# Side-chain replacements in a minibinder against RecX

The target is the regulatory protein RecX from Cardiobacteriaceae.

Target sequence: MKNDELARDFERRCLALLAQREYSRAELAAKAADIAPEIVSAVLDKLAADGWQSDQRFCAVWVRSKAERGDGAQKIRQALKQRGIADALIAEQCAQFDWFALAERLYRKKYTKPAHDLKEQAKRQRFLAQRGFSFAEIRHAQSVFESEHHDAHAEHR

Starting binder sequence: MSEKEKKEKEDFANKLAFAQLKRVLRLREMGISDEEFKAPLKKIVGVESDEELKEIIKKGIDTSSFSPEERKEWEELKKKLEELL

All structures and binding outcomes described here come from computational prediction, and none has been measured.

## 1. R26Q

Carrying R26Q, the binder probably binds far more weakly, by prediction, than the template (the best design so far, here the starting sequence). Binder R26, in helix 1, forms a salt bridge with target E11 and lies against target L15 and W52, close to the like charge of target K46. With glutamine, the model cannot place the binder reliably. The shorter, neutral side chain may lack the charge or reach this site needs, and the template is retained.

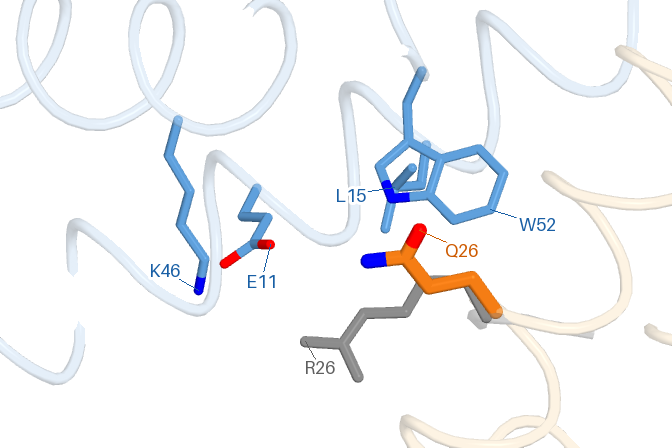
R26Q is shown with target E11, L15, K46 and W52, with the old side chain in gray, the new one in orange and the target residues in blue. In every panel, a dashed line is a polar contact in that particular model; the discussion ignores those that don't recur across predictions.

## 2. A19V

With A19V, the binder is essentially unchanged in predicted binding relative to the template. Binder A19, in helix 1, only grazes target E22, whereas valine rests against target R57. Elsewhere, binder K9 gains a salt bridge with target E68 and binder L16 reaches R57, but binder R23 loses its packing with target L15 and A19, and binder M30 with target R8. Gains and losses may cancel, and valine is not adopted.

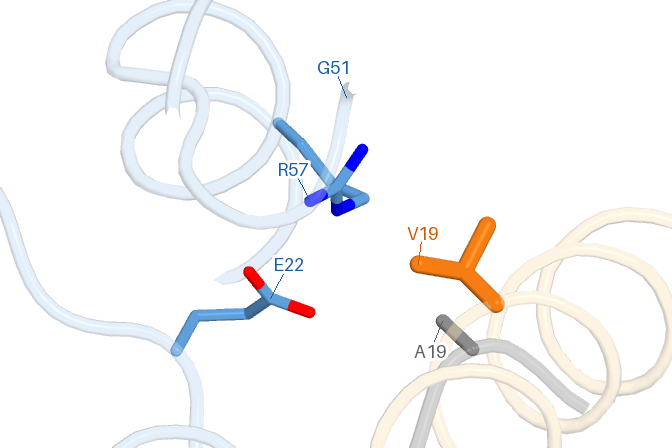
A19V is shown with target E22, G51 and R57.

## 3. F12Y and I44M

The F12Y/I44M variant's computed affinity appears far lower than the template's. Binder F12, in helix 1, sits against target V61 and R64, while binder I44, in helix 2, has only marginal contact with target A19. The variant yields no dependable bound structure. Tyrosine's hydroxyl may be poorly accommodated beside V61, but this step cannot separate the replacements, and both are dropped.

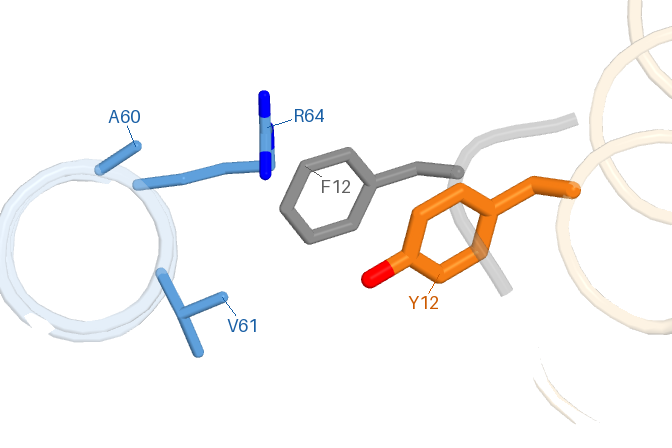
F12Y is shown with target A60, V61 and R64.

## 4. R23A and P40F

Introduced into the template, R23A and P40F are predicted to boost binding. Binder R23, in helix 1, lies against target L15, L18, A19 and W52, hydrogen bonds to the backbone of L18 and W52, and forms a salt bridge with target E22. It also brings positive charge close to target R57. Alanine keeps only the packing with L18 and A19, and binder K22 trades its packing on W52 for a backbone hydrogen bond.

In helix 2, binder P40 has no persistent target contact, whereas phenylalanine covers target A16 and A19. Added nonpolar contact and relief of repulsion near R57 are both plausible contributors, though neither is isolated. The pair enters the template.

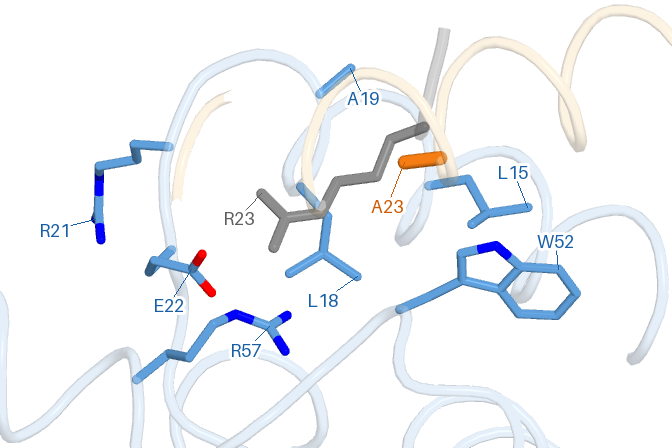
R23A is shown with target L15, L18, A19, R21, E22, W52 and R57.

## 5. F12Y and K22L

In the F12Y/K22L variant, modelled recognition of the target is much poorer than in the template. Binder F12 now contacts target A60 as well as V61 and R64, and binder K22, in helix 1, has its backbone hydrogen bond with target W52. No reliable binding mode emerges for the variant. Sharing F12Y with step 3 casts suspicion on tyrosine, although K22L may also contribute. Neither is kept.

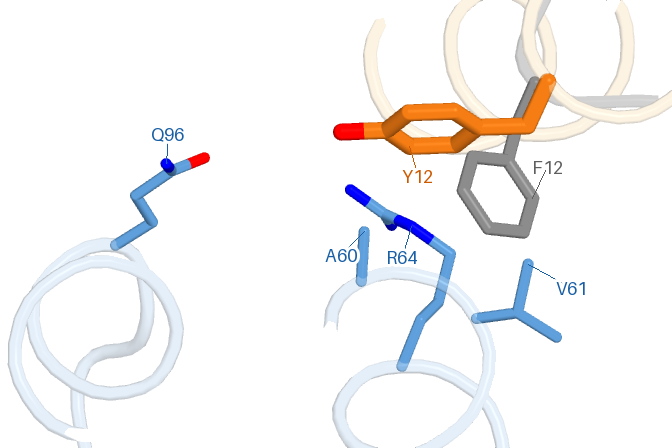
F12Y is shown with target A60, V61, R64 and Q96.

## 6. A19V and R26Y

Carrying A19V and R26Y, the binder is expected to be much weaker than the template. Valine contacts target R57 just as alanine does. Tyrosine preserves the packing with target L15 and W52 but gives up the salt bridge with target E11, and the surrounding contacts shift, with binder A23 leaving target L18 for W52.

Since A19V alone is neutral on the earlier template, R26Y is the likelier cause. Packing without positive charge seems insufficient at position 26, and the pair is discarded.

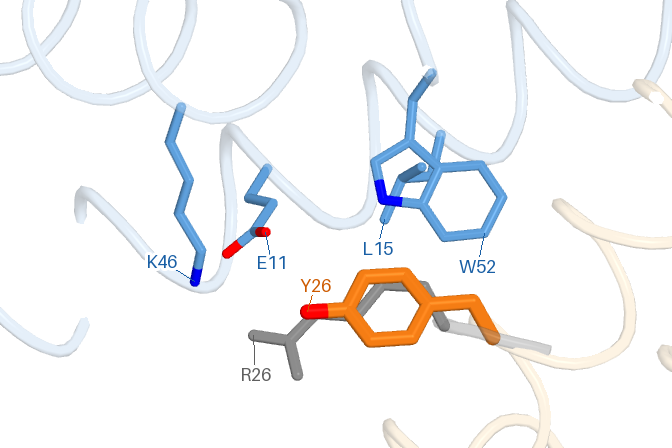
R26Y is shown with target E11, L15, K46 and W52.

## 7. F12L and A23K

With F12L and A23K, the binder is severely impaired in predicted binding relative to the template. Leucine keeps contact with target R64 but loses A60 and V61, which the larger phenyl ring reaches. Lysine restores several interactions of the original binder R23, including the salt bridge with target E22 and a hydrogen bond to the target L18 backbone. It also returns positive charge to the vicinity of target R57, and binder A19 loses its contact with that residue.

Either reduced nonpolar coverage or renewed repulsion could outweigh the added polar contacts. The template stands.

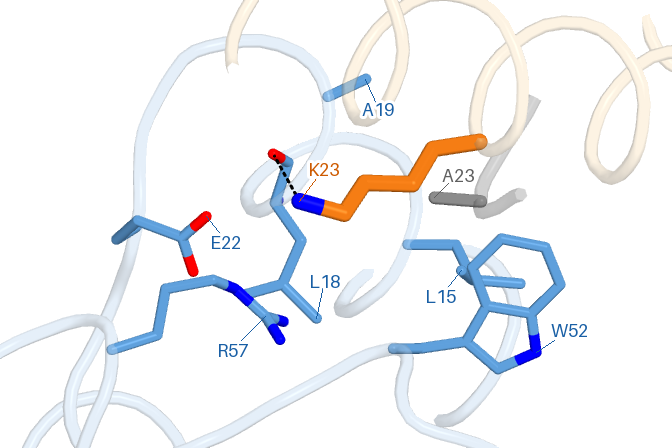
A23K is shown with target L15, L18, A19, E22, W52 and R57.

## 8. R26L

The R26L variant's affinity, as modelled, is far below the template's. The binder no longer settles into a credible position on the target. Leucine might seem suited to target L15 and W52, but it offers no charge to complement nearby target E11. Together with glutamine and tyrosine, it suggests that neutral side chains serve this position poorly, and R26 stays.

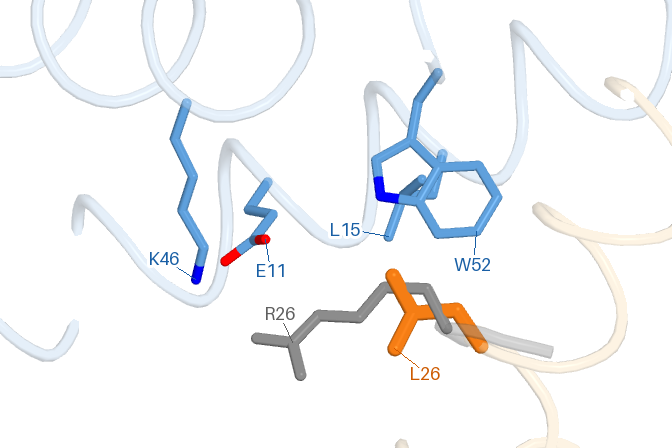
R26L is shown with target E11, L15, K46 and W52.

## 9. A19G

Swapped into the template, A19G sharply impairs predicted binding. The methyl group of binder A19 rests against target R57, and with glycine the bound arrangement becomes uncertain. Besides removing that contact, glycine favors helices much less than alanine and may loosen the helix that carries most of the interface. It is not carried forward.

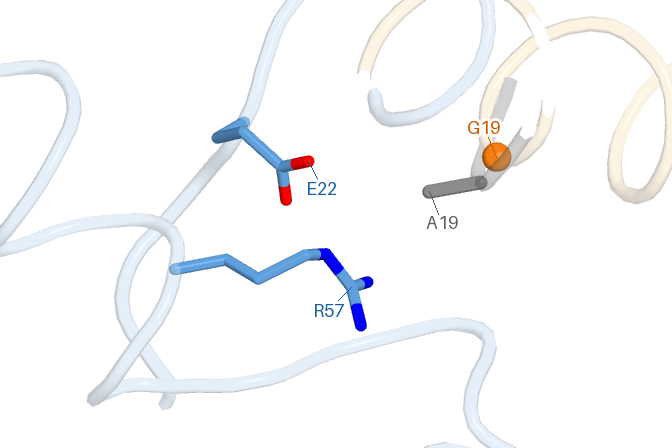
A19G is shown with target E22 and R57.

## 10. A19Q

In the A19Q variant, predicted recognition of the target is improved over the template. Glutamine maintains the contact with target R57 and adds a hydrogen bond to the backbone of G51, in a target loop. Nearby, binder K22 returns from hydrogen bonding to packing with target W52, and binder A23 loses contact with target L18.

The likely advantage is a helix-compatible side chain long enough to bring an amide to the loop, without adding positive charge beside R57. Q19 joins the template.

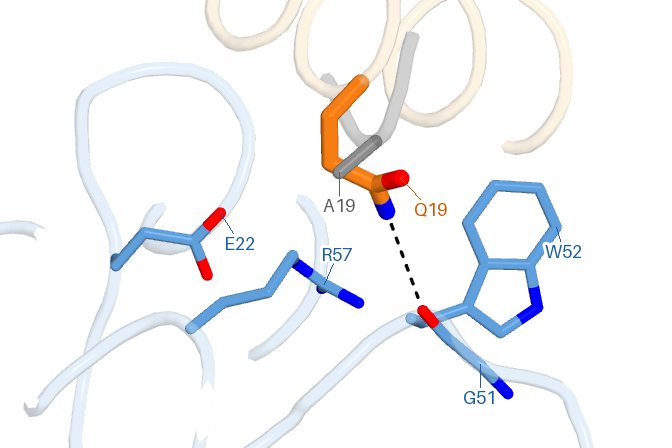
A19Q is shown with target E22, G51, W52 and R57.

## 11. F12Y

Carrying F12Y alone, the binder is predicted to be far weaker than the template. Tyrosine still meets target V61 and R64 but loses A60, and a new salt bridge between binder K9 and target E68 does not compensate. This step isolates the replacement shared by steps 3 and 5. The added hydroxyl presumably shifts the ring or is costly to bury against a largely nonpolar patch, and F12 is retained.

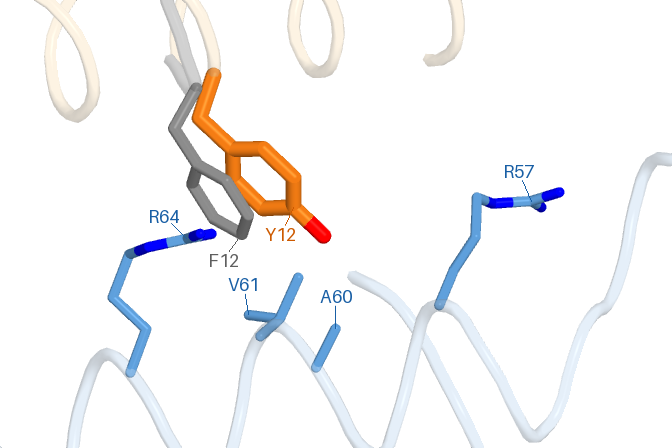
F12Y is shown with target R57, A60, V61 and R64.

## 12. Q19N

With Q19N, the binder is strongly impaired in computed binding compared with the template. Asparagine, one methylene shorter, still contacts target R57 but makes no hydrogen bond to target G51. Alanine and valine are tolerated earlier without that bond, so its loss may not explain the whole decline. Asparagine's low helix propensity, a trait shared with glycine, could add to it. Q19 stays.

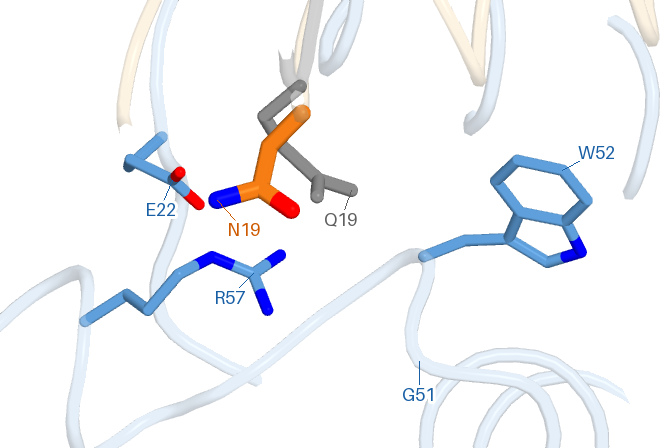
Q19N is shown with target E22, G51, W52 and R57.

## 13. Q20Y and E29D

The Q20Y/E29D variant's predicted affinity appears much lower than the template's. Binder Q20, in helix 1, hydrogen bonds to the backbone of target A19 and Q20. Tyrosine lies against target A19 and R21 but forms none of those bonds. Further along the helix, binder E29 has no lasting target contact, and aspartate only brushes target R8.

Lost backbone bonding is the more evident explanation, although aspartate could also weaken the helix. Neither replacement is adopted.

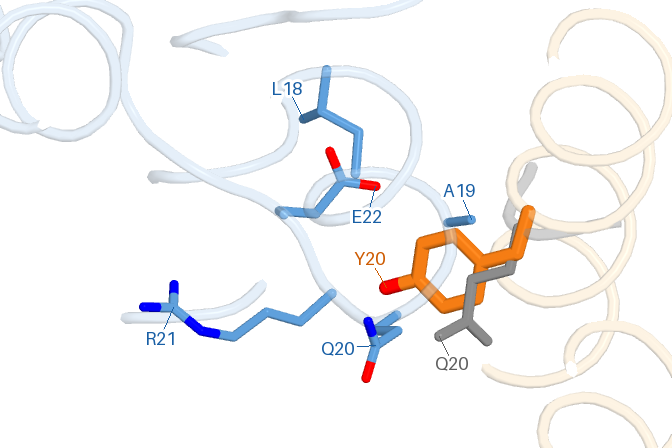
Q20Y is shown with target L18, A19, Q20, R21 and E22.

## 14. Q19A and F40K

Placed in the template, Q19A and F40K impair modelled binding, though less severely than the preceding pair. Alanine keeps the contact with target R57 but forfeits the hydrogen bond to target G51. Lysine makes no sustained contact where phenylalanine covers target A16 and A19, and binder R26 now lies near the like charge of target R8.

Because Q19A reverses the gain of step 10, it could account for the decline, leaving the cost of F40K unresolved. The template keeps Q19 and F40.

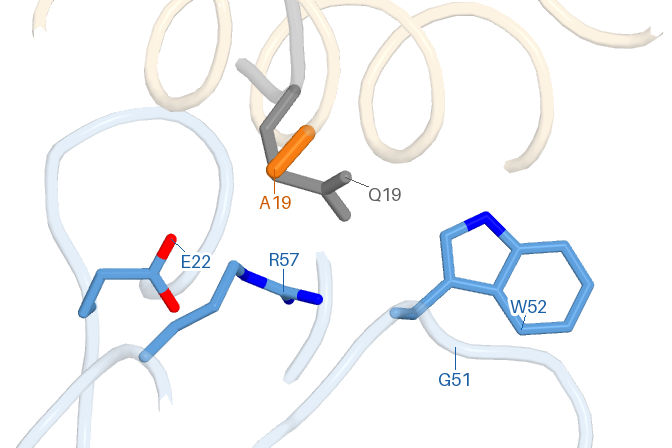
Q19A is shown with target E22, G51, W52 and R57.

## 15. R26K

In the R26K variant, computed recognition of the target is better than in the template. In this template, binder R26 contacts target L15 and W52 and sits near target K46, but no longer shows the salt bridge with target E11. Lysine preserves the packing without the close approach to K46.

Reduced repulsion may explain the gain. Unlike glutamine, tyrosine and leucine, lysine also remains positive, which suggests that charge matters here even without a persistent salt bridge. K26 is adopted.

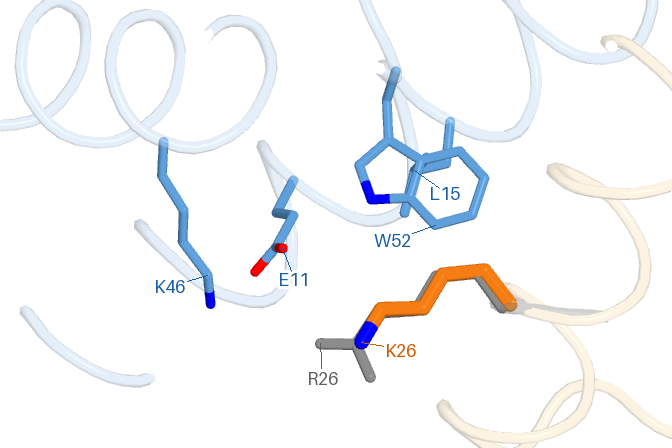
R26K is shown with target E11, L15, K46 and W52.

## Final design and interface preferences

The best design carries A19Q, R23A, R26K and P40F. It is predicted to bind far better than the starting design, with a confidently modelled interface.

Final binder sequence: MSEKEKKEKEDFANKLAFQQLKAVLKLREMGISDEEFKAFLKKIVGVESDEELKEIIKKGIDTSSFSPEERKEWEELKKKLEELL

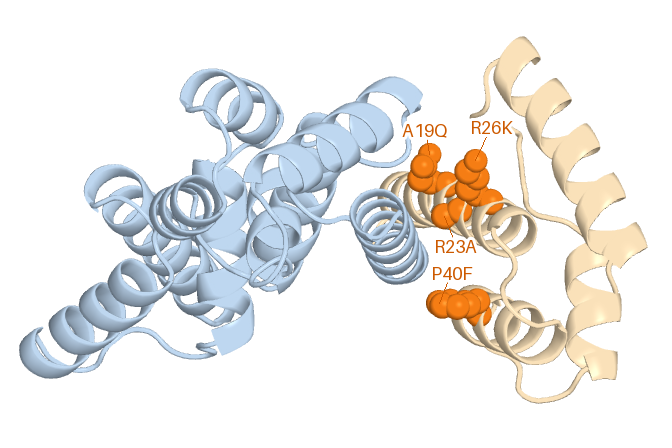
The final complex is shown with the target in pale blue, the binder in pale orange and the side chains that differ from the start as orange spheres.

Binder helix 1 carries most of the interface. The predictions favor phenylalanine at position 12 against target V61 and R64, glutamine at 19 to reach the target G51 backbone, and lysine at 26 along target L15 and W52. Glutamine at 20, bonded to the backbone of target A19 and Q20, also appears favored, though its only replacement is part of a pair. Alanine at 23 and phenylalanine at 40, in helix 2, are favored together and cover the nonpolar surface around target A19.

Other contacts are not tested individually. Binder L16 meets target V61, binder K22 meets W52, and binder L27 and M30 lie along the target helix from R8 to A16. Binder E5 forms a salt bridge with target R105, and binder K43 hydrogen bonds to target Q20.

The predictions disfavor tyrosine at binder position 12, glycine or asparagine at 19, and the neutral side chains tried at 26. With less certainty, since the evidence comes from paired replacements, they also argue against leucine at 12, tyrosine at 20, and a long positive side chain at 23 beside target R57.